The target is a predicted 3'-5' exonuclease PolB-like domain-containing protein from Methylobacterium; the sequence shown may be one domain of it. The binder is a 65-residue minibinder.

Target sequence: MTTVPRQGVLPLGVPPRQLPPVRQARRAPPHAGRTAAPARARPARILCLDIETTPDAELVPQDWPKERFLKPAWHSVSAISFAEARIEAGNDGSEHYVIECCRSGGQPGWSEERLLRGFWEMFSEGDFRLVSWNGRAFDMPVLILRAFLYGIPASAYFLRGDRWAGYTRRYAPEYHSDLAELLSSYGSATRMGLDEMARAMGLPGKGEEHGSMVEALAAAGEIERIRSYCETDVLNTVSLFFRWAHMSGASTAADHDASMASLVDYLTRERDARPHLGSFLDRWAASRRPVPMMLKGAGGRPTRKVDDVRGGGTEEPS

Starting binder: RKEKEIEEARKKLEEAIDSGASDKEILALFLELFAAIAEAYPSFRRRSRDPNSASARFWNGTLSR

Modelled complex:
């Protein structure tokens, strides 16, 4: 994976820019030369995130074209949903993920300000690797700019990390893995939609129409339905993240299947109390392509330790 | 053995898919397969969620002012 991209062909992952030597024109990102920088403490948990929004009528200009996408600060946040998973590493450094919840923040009657304050407090107290679909281009800008309007601090987001890696750095998937960006080579290829990729893998995708319903549901006071739909996007996204982890070398095939099993186990335990989680399971199984890895490979955990020499760190007690 | 159980469950699901089994049967076999995988990973049972974690307080509504 050390393909050296051509200058100008890949806007991402290229260390030096081929600009004329303008004064301080470049801060050639030191990332390219620092293979040891990744030794910093890494978040022990995944937070896979999605939001739902409605237009902020106080900010959207009255003559803004109806079909034109709103600027980030003009999206009022109606729901913040997430899945949280532990990161478990084996002796060989391969990761699998254990789903602990898929929920929506706050309560349906909370104001946007209270919801945003709660989110940023959770973020500051937690230690998360963010996972999203297009969240670098949409969800995080919205969460940041709306918090900015309310005067809500988000210092943990801006201060965590260092000059090489952090939530604000584009090439830092260990802080924020935006799958839409990663799977499009940081914009060098056409971006796919979440529903398209989820359905291609046999995941249920969004099911019924989803995004066009949010404003009507909010007007009708159907906040719990908005939260349920948002959670479905989170479930599709985290499932795609498990596949990405295998593709990118973070997980073996067996670890991939274990991560998927963790999600199935969570959904199975929760479905009696939360029917939309059961619906997700039912539609996933009904695709008859529930996990292509399980149908292609050995399944189960790895039975061979080939090259197991890693940095010491063993996760013995389990 | 657990690997044998996983492989048996996988084969049952594959055979059911190939034979055109009902959605209900596919779901049952799908769940059986992933349950067998989960049994092979003790990390699923090592610890319960912290009910007072920052994320738990956020989604149950006790974190914000």
């Amino acid at each position: 994976m050390t393909t050296v991209p051509r200058q100008g062909v890949l806007p991402l992952g290229v260390p030096p820019r081929q600009l004329p030597p303008v004064r301080q024109a470049r801060r050639a990102p030191p990332h390219a030369g620092r293979t040891a920088a990744p030794a910093r403490a890494r978040p022990a948990r995944i937070l896979c995130l999605d939001i739902e929004t409605t237009p902020d009528a106080e900010l959207v200009p009255q003559d803004w074209p109806k079909e034109r996408f709103l600027k980030p600060a003009w999206h009022s946040v109606s729901a913040i949903s997430f899945a949280e998973a532990r990161i478990e590493a084996g002796n060989d450094g391969s990761e699998h993920y254990v789903i602990e919840c898929c929920r929506s923040g706050g309560q349906p009657g909370w104001s946007e300000e209270r919801l945003l304050r709660g989110f940023w407090e959770m973020f500051s107290e937690g230690d998360f690797r963010l996972v999203s679909w297009n969240g670098r281009a949409f969800d995080m800008p919205v969460l940041i700019l709306r918090a900015f309007l309310y005067g809500i601090p988000a210092s943990a987001y801006f201060l965590r990390g260092d000059r090489w890696a952090g939530y604000t750095r584009r090439y830092a998937p260990e802080y924020h893995s935006d799958l839409a960006e990663l799977l499009s080579s940081y914009g060098s290829a056409t971006r796919m939609g979440l529903d398209e990729m989820a359905r291609a893998m046999g995941l249920p995708g969004k099911g019924e129409e989803h995004g066009s319903m949010v404003e009507a549901l909010a007007a009708a006071g159907e906040i719990e339905r908005i939260r349920s739909y948002c959670e479905t996007d989170v479930l599709n996204t985290v499932s795609l993240f498990f596949r990405w982890a295998h593709m990118s070398g973070a997980s073996t095939a067996a670890d991939h299947d274990a991560s998927m099993a963790s999600l199935v186990d969570y959904l199975t335990r929760e479905r009696d109390a939360r029917p939309h989680l059961g619906s997700f399971l039912d539609r996933w199984a009904a695709s008859r392509r529930p996990v292509p890895m399980m149908l292609k490979g050995a399944g189960g955990r790895p039975t061979r330790k080939v090259d197991d020499v890693r940095g010491g760190g063993t996760e013995e007690p389990s | 053995r657990k690997e044998k159980e996983i492989e048996e469950a996988r084969k049952k699901l594959e055979e059911a898919i190939d034979s055109g089994a009902s959605d209900k049967e596919i779901l049952a076999l799908f769940l059986e397969l992933f349950a067998a995988i989960a049994e092979a990973y003790p990390s699923f049972r090592r610890r319960s969620r912290d009910p007072n974690s920052a994320s738990a307080r956020f989604w149950n509504g006790t974190l914000s002012r």

The binder spans two neighboring areas of the target. One is a helical surface where nonpolar residues such as Met260, Ala261, Val264 and Ala285 sit among charged ones, including Asp255, Asp257 and Arg288. The other is a pocket lined by Ile80, Phe82, Leu115, Phe119 and Met122, with Glu121 and Glu125 at hand.

Structures and outcomes alike are computed, not measured: each effect reflects how a structure prediction model rates the interface. Every step applies its mutations to the incumbent, the best design so far, which is replaced only when a step is predicted to do better.

## Step 1: positions 48 and 54

The mutations are serine 48 to proline, in a binder loop, and alanine 54 to isoleucine, on helix 3. Ser48 has no lasting target partner; Ala54 rests against the target's Met122 and Glu125.

The new binder is likely on par with the incumbent, which stays. Ile54 keeps the same two neighbors and Pro48 finds none. The larger side chain at 54 probably adds little because it reaches no new partner.

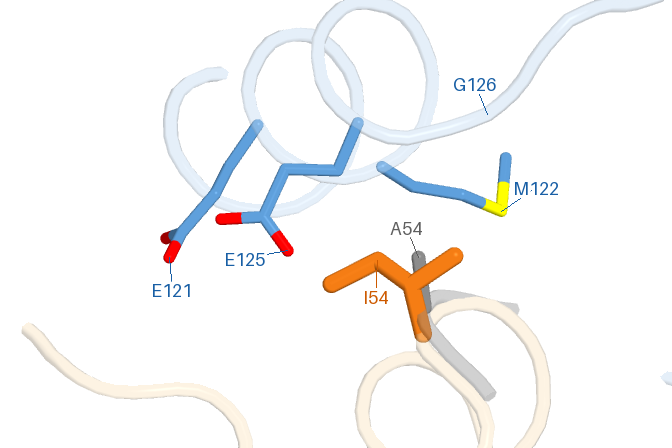
Alanine 54 to isoleucine, with the old side chain in gray, the new one in orange and the target's Glu121, Met122, Glu125 and Gly126 in blue. Each close-up shows one of several predicted models, with close polar atoms joined by dashes; the text goes by what most predictions agree on, which may be fewer bonds.

## Step 2: positions 41 and 46

Two loop mutations come next: tyrosine 41 to asparagine and arginine 46 to glutamate. Tyr41 touches the target's His96 and Ala258 and hydrogen-bonds to Asp255 and the backbone of Ala254. Arg46 forms a salt bridge with Glu88 and bonds to the backbone of Pro317.

From what the model says, the pair likely has no effect on binding, so the incumbent stays. Asn41 only grazes Ala258, and Glu46 only grazes Arg86. Elsewhere, binder Glu3 gains a salt bridge with target Lys296, which may offset part of the loss.

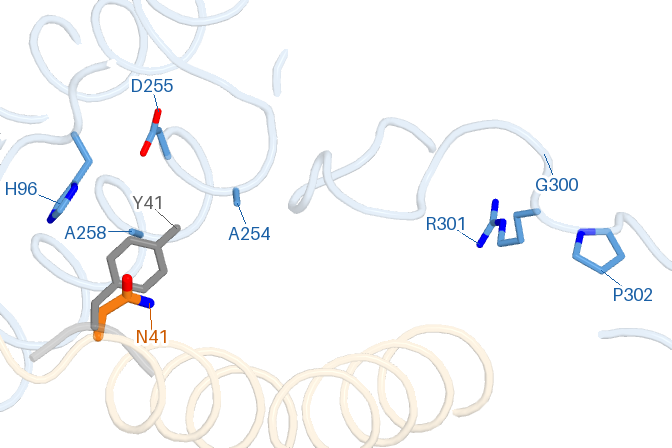
Tyrosine 41 to asparagine, near the target's His96, Ala254, Asp255 and Ala258.

## Step 3: positions 44 and 58

Here the mutations are phenylalanine 44 to tyrosine, in a loop, and phenylalanine 58 to serine, on helix 3. Phe44 packs against the target's Val98, Ala258, Ala261 and Ser262. Phe58 fills the pocket, touching Ile80, Phe82, Gly105, Trp110, Leu115, Gly118, Phe119 and Met122.

I'd call this pair a clear loser for binding the target, by a large predicted margin; the incumbent stays. Tyr44 keeps only Val98 and Ser262, Ser58 holds nothing, and the whole modelled pose shifts. A small polar serine probably cannot replace an aromatic ring in a nonpolar pocket, though the two mutations are not tested apart.

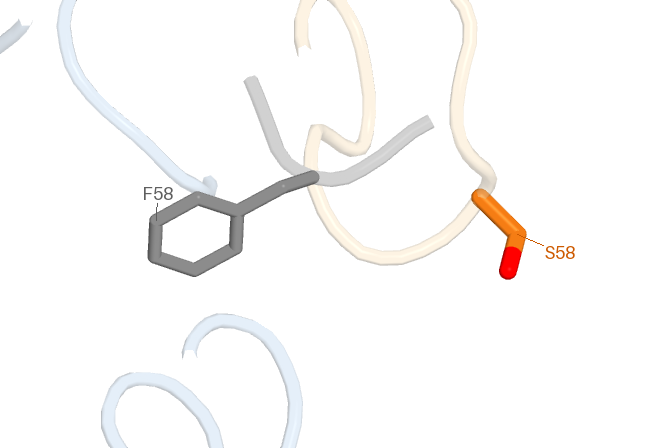
Phenylalanine 58 to serine, with the old binder laid onto the new pose; no target residue is close enough to be drawn.

## Step 4: positions 37 and 57

This step pairs isoleucine 37 to valine, on helix 2, with arginine 57 to lysine, on helix 3. Ile37 packs against the target's Asp257 and Ala261, and Arg57 forms a salt bridge with Glu125.

The predicted effect on target engagement is comparable to the incumbent, which stays. Val37 keeps both neighbors and Lys57 keeps the salt bridge. Each swap preserves the character of the side chain, nonpolar in one case and positive in the other, which likely explains the small effect.

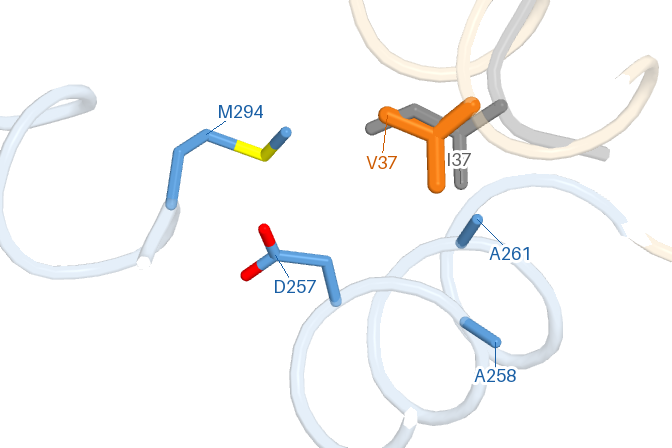
Isoleucine 37 to valine, beside the target's Asp257, Ala258, Ala261 and Met294.

## Step 5: positions 42 and 64

Both mutations lie in loops: proline 42 to asparagine and serine 64 to lysine. Pro42 makes no lasting contact, and Ser64, near the end of the chain, only brushes the target's Trp110 and Glu121.

With both in place, the binder plausibly binds the target the same, and the incumbent stays. Neither new residue gains a lasting partner. The pose shifts, and Tyr41 loses His96 and Asp255 while picking up Ala254; the contacts do not show why this costs so little.

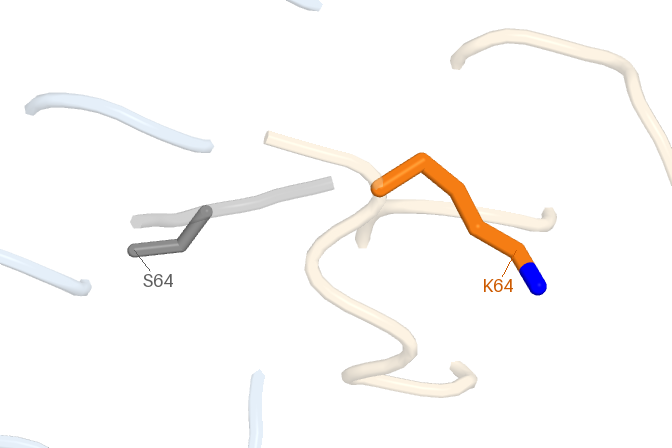
Serine 64 to lysine, with the old binder laid onto the new pose; no target residue is close enough to be drawn.

## Step 6: positions 37 and 65

Isoleucine 37 to valine returns, now with arginine 65 to alanine at the end of the chain. Ile37 touches the target's Asp257 and Ala261; Arg65 hovers near Arg114.

Bearing these substitutions, the binder is predicted to bind with unchanged strength, and the incumbent stays. Val37 keeps its neighbors and adds Met294, while Ala65 touches nothing. Losing Arg65 probably matters little because its only neighbor carries the same positive charge.

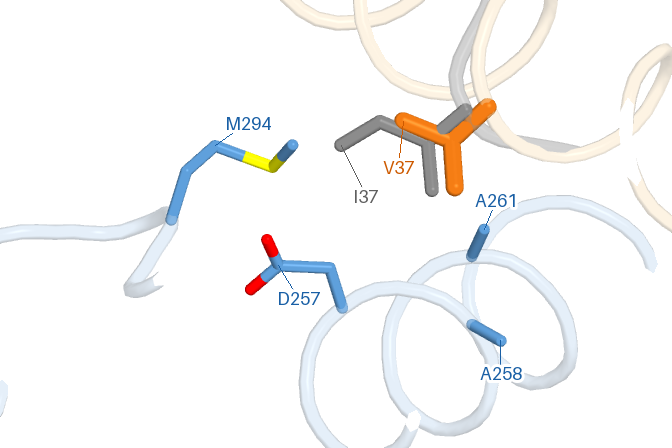
Isoleucine 37 to valine, with the target's Asp257, Ala258, Ala261 and Met294, from the pairing with arginine 65 to alanine.

## Step 7: positions 41 and 60

Tyrosine 41 to asparagine also returns, alongside asparagine 60 to tyrosine on helix 3. Tyr41 has the contacts described in step 2, and Asn60 uses its backbone to hydrogen-bond to the target's Gln107.

This binder is likely on par with the incumbent, which stays. Asn41 is left with faint contact to His96 and Ala258, and the Glu3 to Lys296 salt bridge appears again. Tyr60 keeps the bond to Gln107, as might be expected when the backbone, not the side chain, makes it.

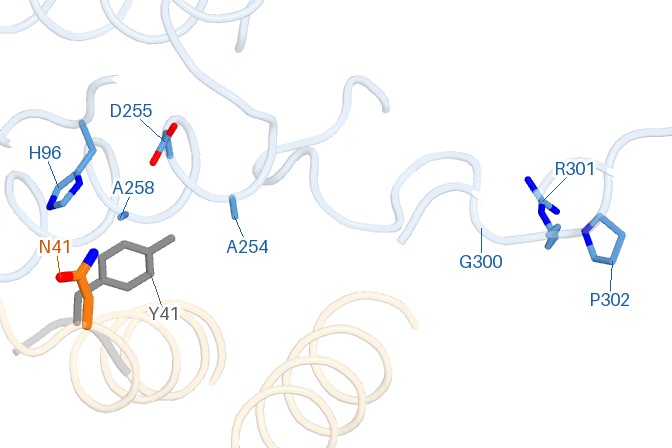
Tyrosine 41 to asparagine, near the target's His96, Asp255 and Ala258, from the pairing with asparagine 60 to tyrosine.

## Step 8: positions 33 and 64

The mutations are leucine 33 to tyrosine, on helix 2, and serine 64 to glycine, in the final loop. Leu33 packs against the target's Met294, while Ser64 lies loosely near Trp110 and Glu121.

From what the model says, this pair likely enhances binding, and it becomes the new incumbent. Tyr33 keeps Met294 and adds a hydrogen bond to Asp257; Gly64 bonds to Glu121 through its backbone. Tyrosine can offer both a ring and a polar group, which may help, but the gain belongs to the pair.

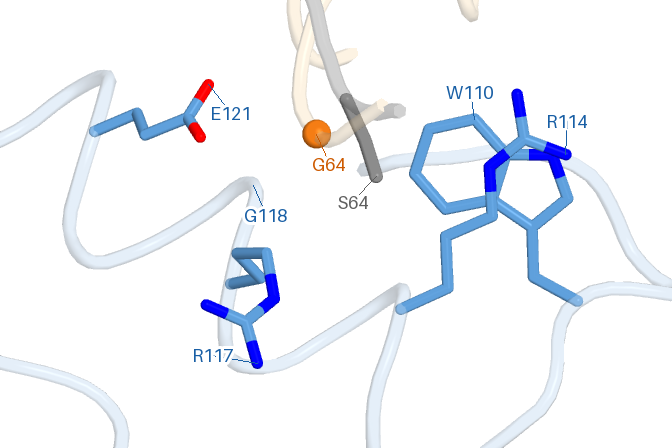
Serine 64 to glycine, near the target's Trp110, Gly118 and Glu121.

## Step 9: positions 27 and 63

On the new incumbent, leucine 27 changes to glutamate on helix 2, and leucine 63 to tyrosine in the final loop. Leu27 packs against the target's Ala285; Leu63 packs against Glu121 and Met122.

I'd call this pair a loser for binding the target, as predicted; the incumbent stays. Yet Tyr63 gains contacts with Gly118 and Glu125, including a hydrogen bond to Glu125, and Glu27 still touches Ala285. A charged side chain against nonpolar Ala285 may be the cost, though the pair leaves this open.

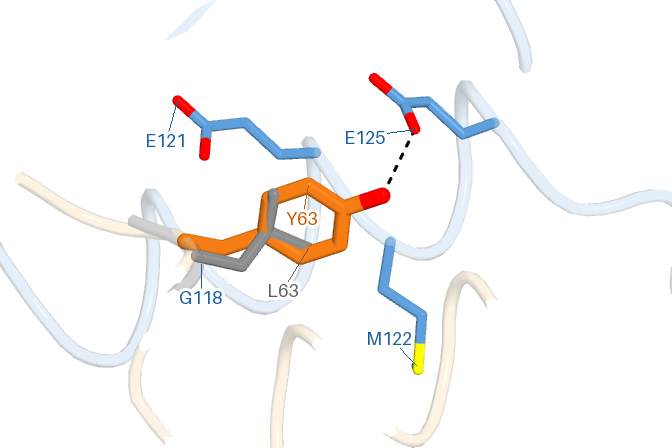
Leucine 63 to tyrosine, with the target's Gly118, Glu121, Met122 and Glu125.

## Step 10: positions 41 and 44

Two loop mutations follow: tyrosine 41 to arginine and phenylalanine 44 to valine. Tyr41 touches His96 and Ala258 and bonds to Asp255 and the Ala254 backbone. Phe44 packs against the target's Val98, Ala261 and Ser262.

The predicted effect on target engagement is improved relative to the incumbent, so this design takes its place. Arg41 keeps His96 and Ala258 and forms a salt bridge with Asp255; Val44 trades Val98 for Ala258. Opposite charges at 41 and 255 may contribute, but the two mutations are not separated. Tyr33 loses its bond to Asp257 here.

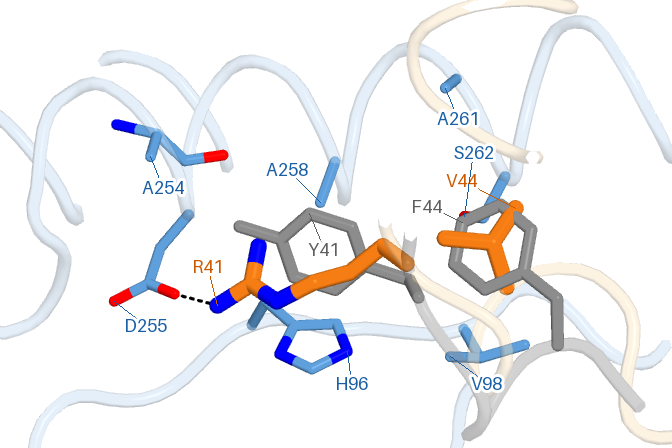
Tyrosine 41 to arginine and phenylalanine 44 to valine, around the target's His96, Val98, Asp255, Ala258, Ala261 and Ser262.

## Step 11: positions 26 and 58

Starting from that design, isoleucine 26 changes to valine on helix 2, and phenylalanine 58 to tryptophan on helix 3. Ile26 packs against the target's Ala285 and Arg288; Phe58 sits in the pocket.

With both in place, the binder plausibly binds the target the same, and the incumbent stays. Val26 keeps only Arg288. Trp58 keeps the pocket contacts and adds a hydrogen bond to the backbone of Leu115. One large aromatic ring probably stands in well for another.

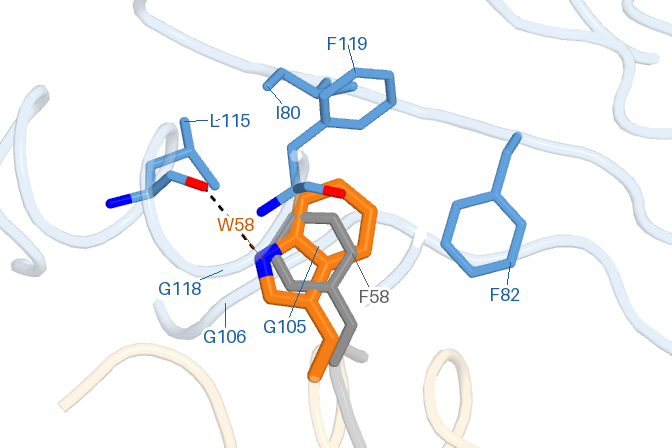
Phenylalanine 58 to tryptophan, among the target's Ile80, Phe82, Leu115, Gly118 and Phe119.

## Step 12: positions 45 and 63

The loop mutations are arginine 45 to leucine and leucine 63 to phenylalanine. Arg45 forms a salt bridge with the target's Asp265, and Leu63 packs against Glu121.

Bearing both, the binder is predicted to bind with unchanged strength, and the incumbent stays. Leu45 merely packs against Asp265, but binder Arg47 now supplies a salt bridge to it, which may make up for the lost charge. Phe63 adds Gly118.

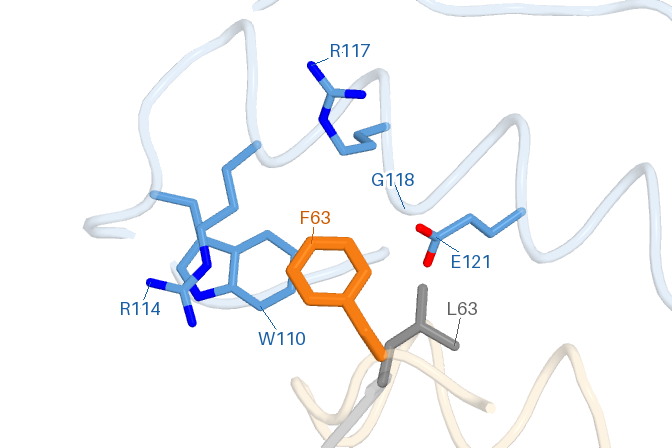
Leucine 63 to phenylalanine, near the target's Trp110, Arg114, Gly118 and Glu121.

## Step 13: positions 53 and 58

Phenylalanine 58 to tryptophan is tried again, with serine 53 to threonine, both on helix 3. Ser53 has no lasting target contact, and Phe58 occupies the pocket as before.

The result is likely on par with the incumbent, which stays. Thr53 still touches nothing. Trp58 again holds the pocket and bonds to the Leu115 backbone, consistent with an aromatic side chain being what counts there.

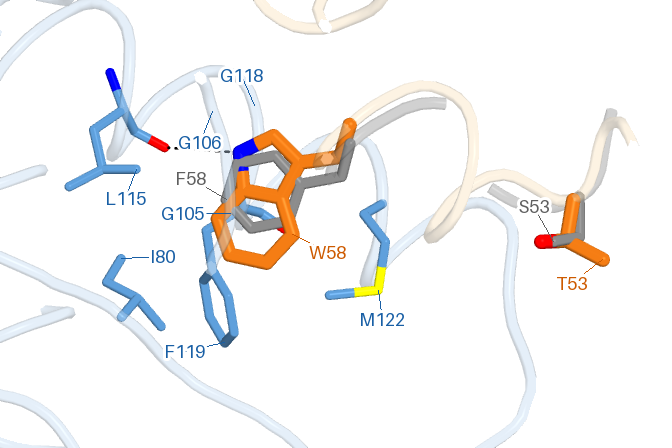
Phenylalanine 58 to tryptophan and serine 53 to threonine, with the target's Ile80, Leu115, Phe119 and Met122.

## Step 14: positions 48 and 63

Serine 48 to proline and leucine 63 to phenylalanine, both in loops, are each tried again in a new pairing. Ser48 lies loosely near the target's Arg86 and Glu100; Leu63 packs against Glu121.

From what the model says, the pair likely has no effect on binding, and the incumbent stays. Pro48 is no better engaged. Phe63 now reaches Gly118, Met122 and Glu125 as well, but binder Ser55 loses Met122, which may cancel some of the benefit.

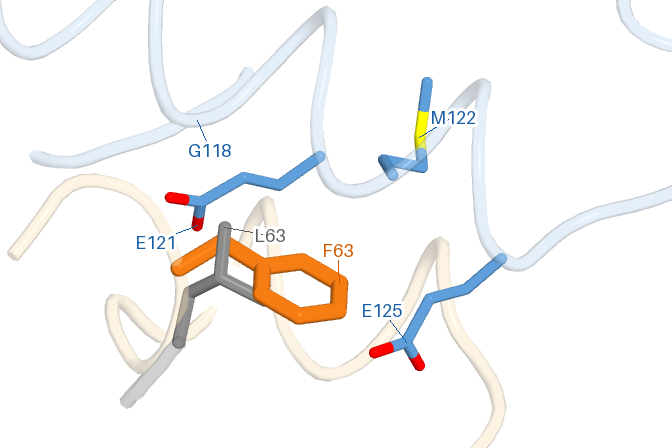
Leucine 63 to phenylalanine, with the target's Gly118, Glu121, Met122 and Glu125.

## The final design

The overall best is the design from step 10, predicted to bind better than the start. It carries Tyr33, Arg41, Val44 and Gly64.

Final binder: RKEKEIEEARKKLEEAIDSGASDKEILALFLEYFAAIAEARPSVRRRSRDPNSASARFWNGTLGR

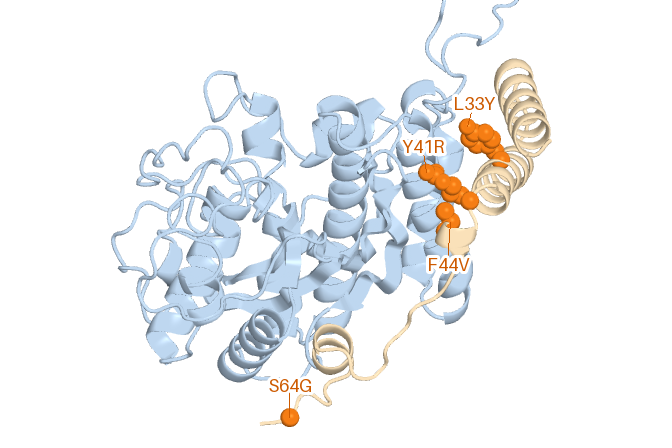
The whole final complex, with the target in pale blue, the binder in pale orange and the side chains that differ from the start as orange spheres.

## What this target wants from a binder

The predictions favor a large aromatic side chain at position 58, filling the pocket around Phe82, Leu115 and Phe119. Phenylalanine and tryptophan both serve; serine appears in the one large predicted loss, although tyrosine 44 shares that step.

On the helical surface, they favor nonpolar side chains at 37, where isoleucine and valine look interchangeable, and probably at 27, where glutamate belongs to a losing pair. Position 33 accepts tyrosine, which keeps Met294 in reach. At 44, valine is part of a winning pair and tyrosine of a losing one, so a compact nonpolar residue looks the safer choice.

For charge, a positive residue at 57 suits Glu125, and arginine at 41 suits Asp255. Still, asparagine at 41 twice comes out level, so that contact seems helpful rather than essential. Asp265 can be served from 45 or 47.

Positions 48 and 53 offer little to gain, and extra bulk at 54 or 63 brings no predicted benefit by itself. More contacts do not guarantee a better design: tyrosine 63 gains several in a pair that is predicted to be worse.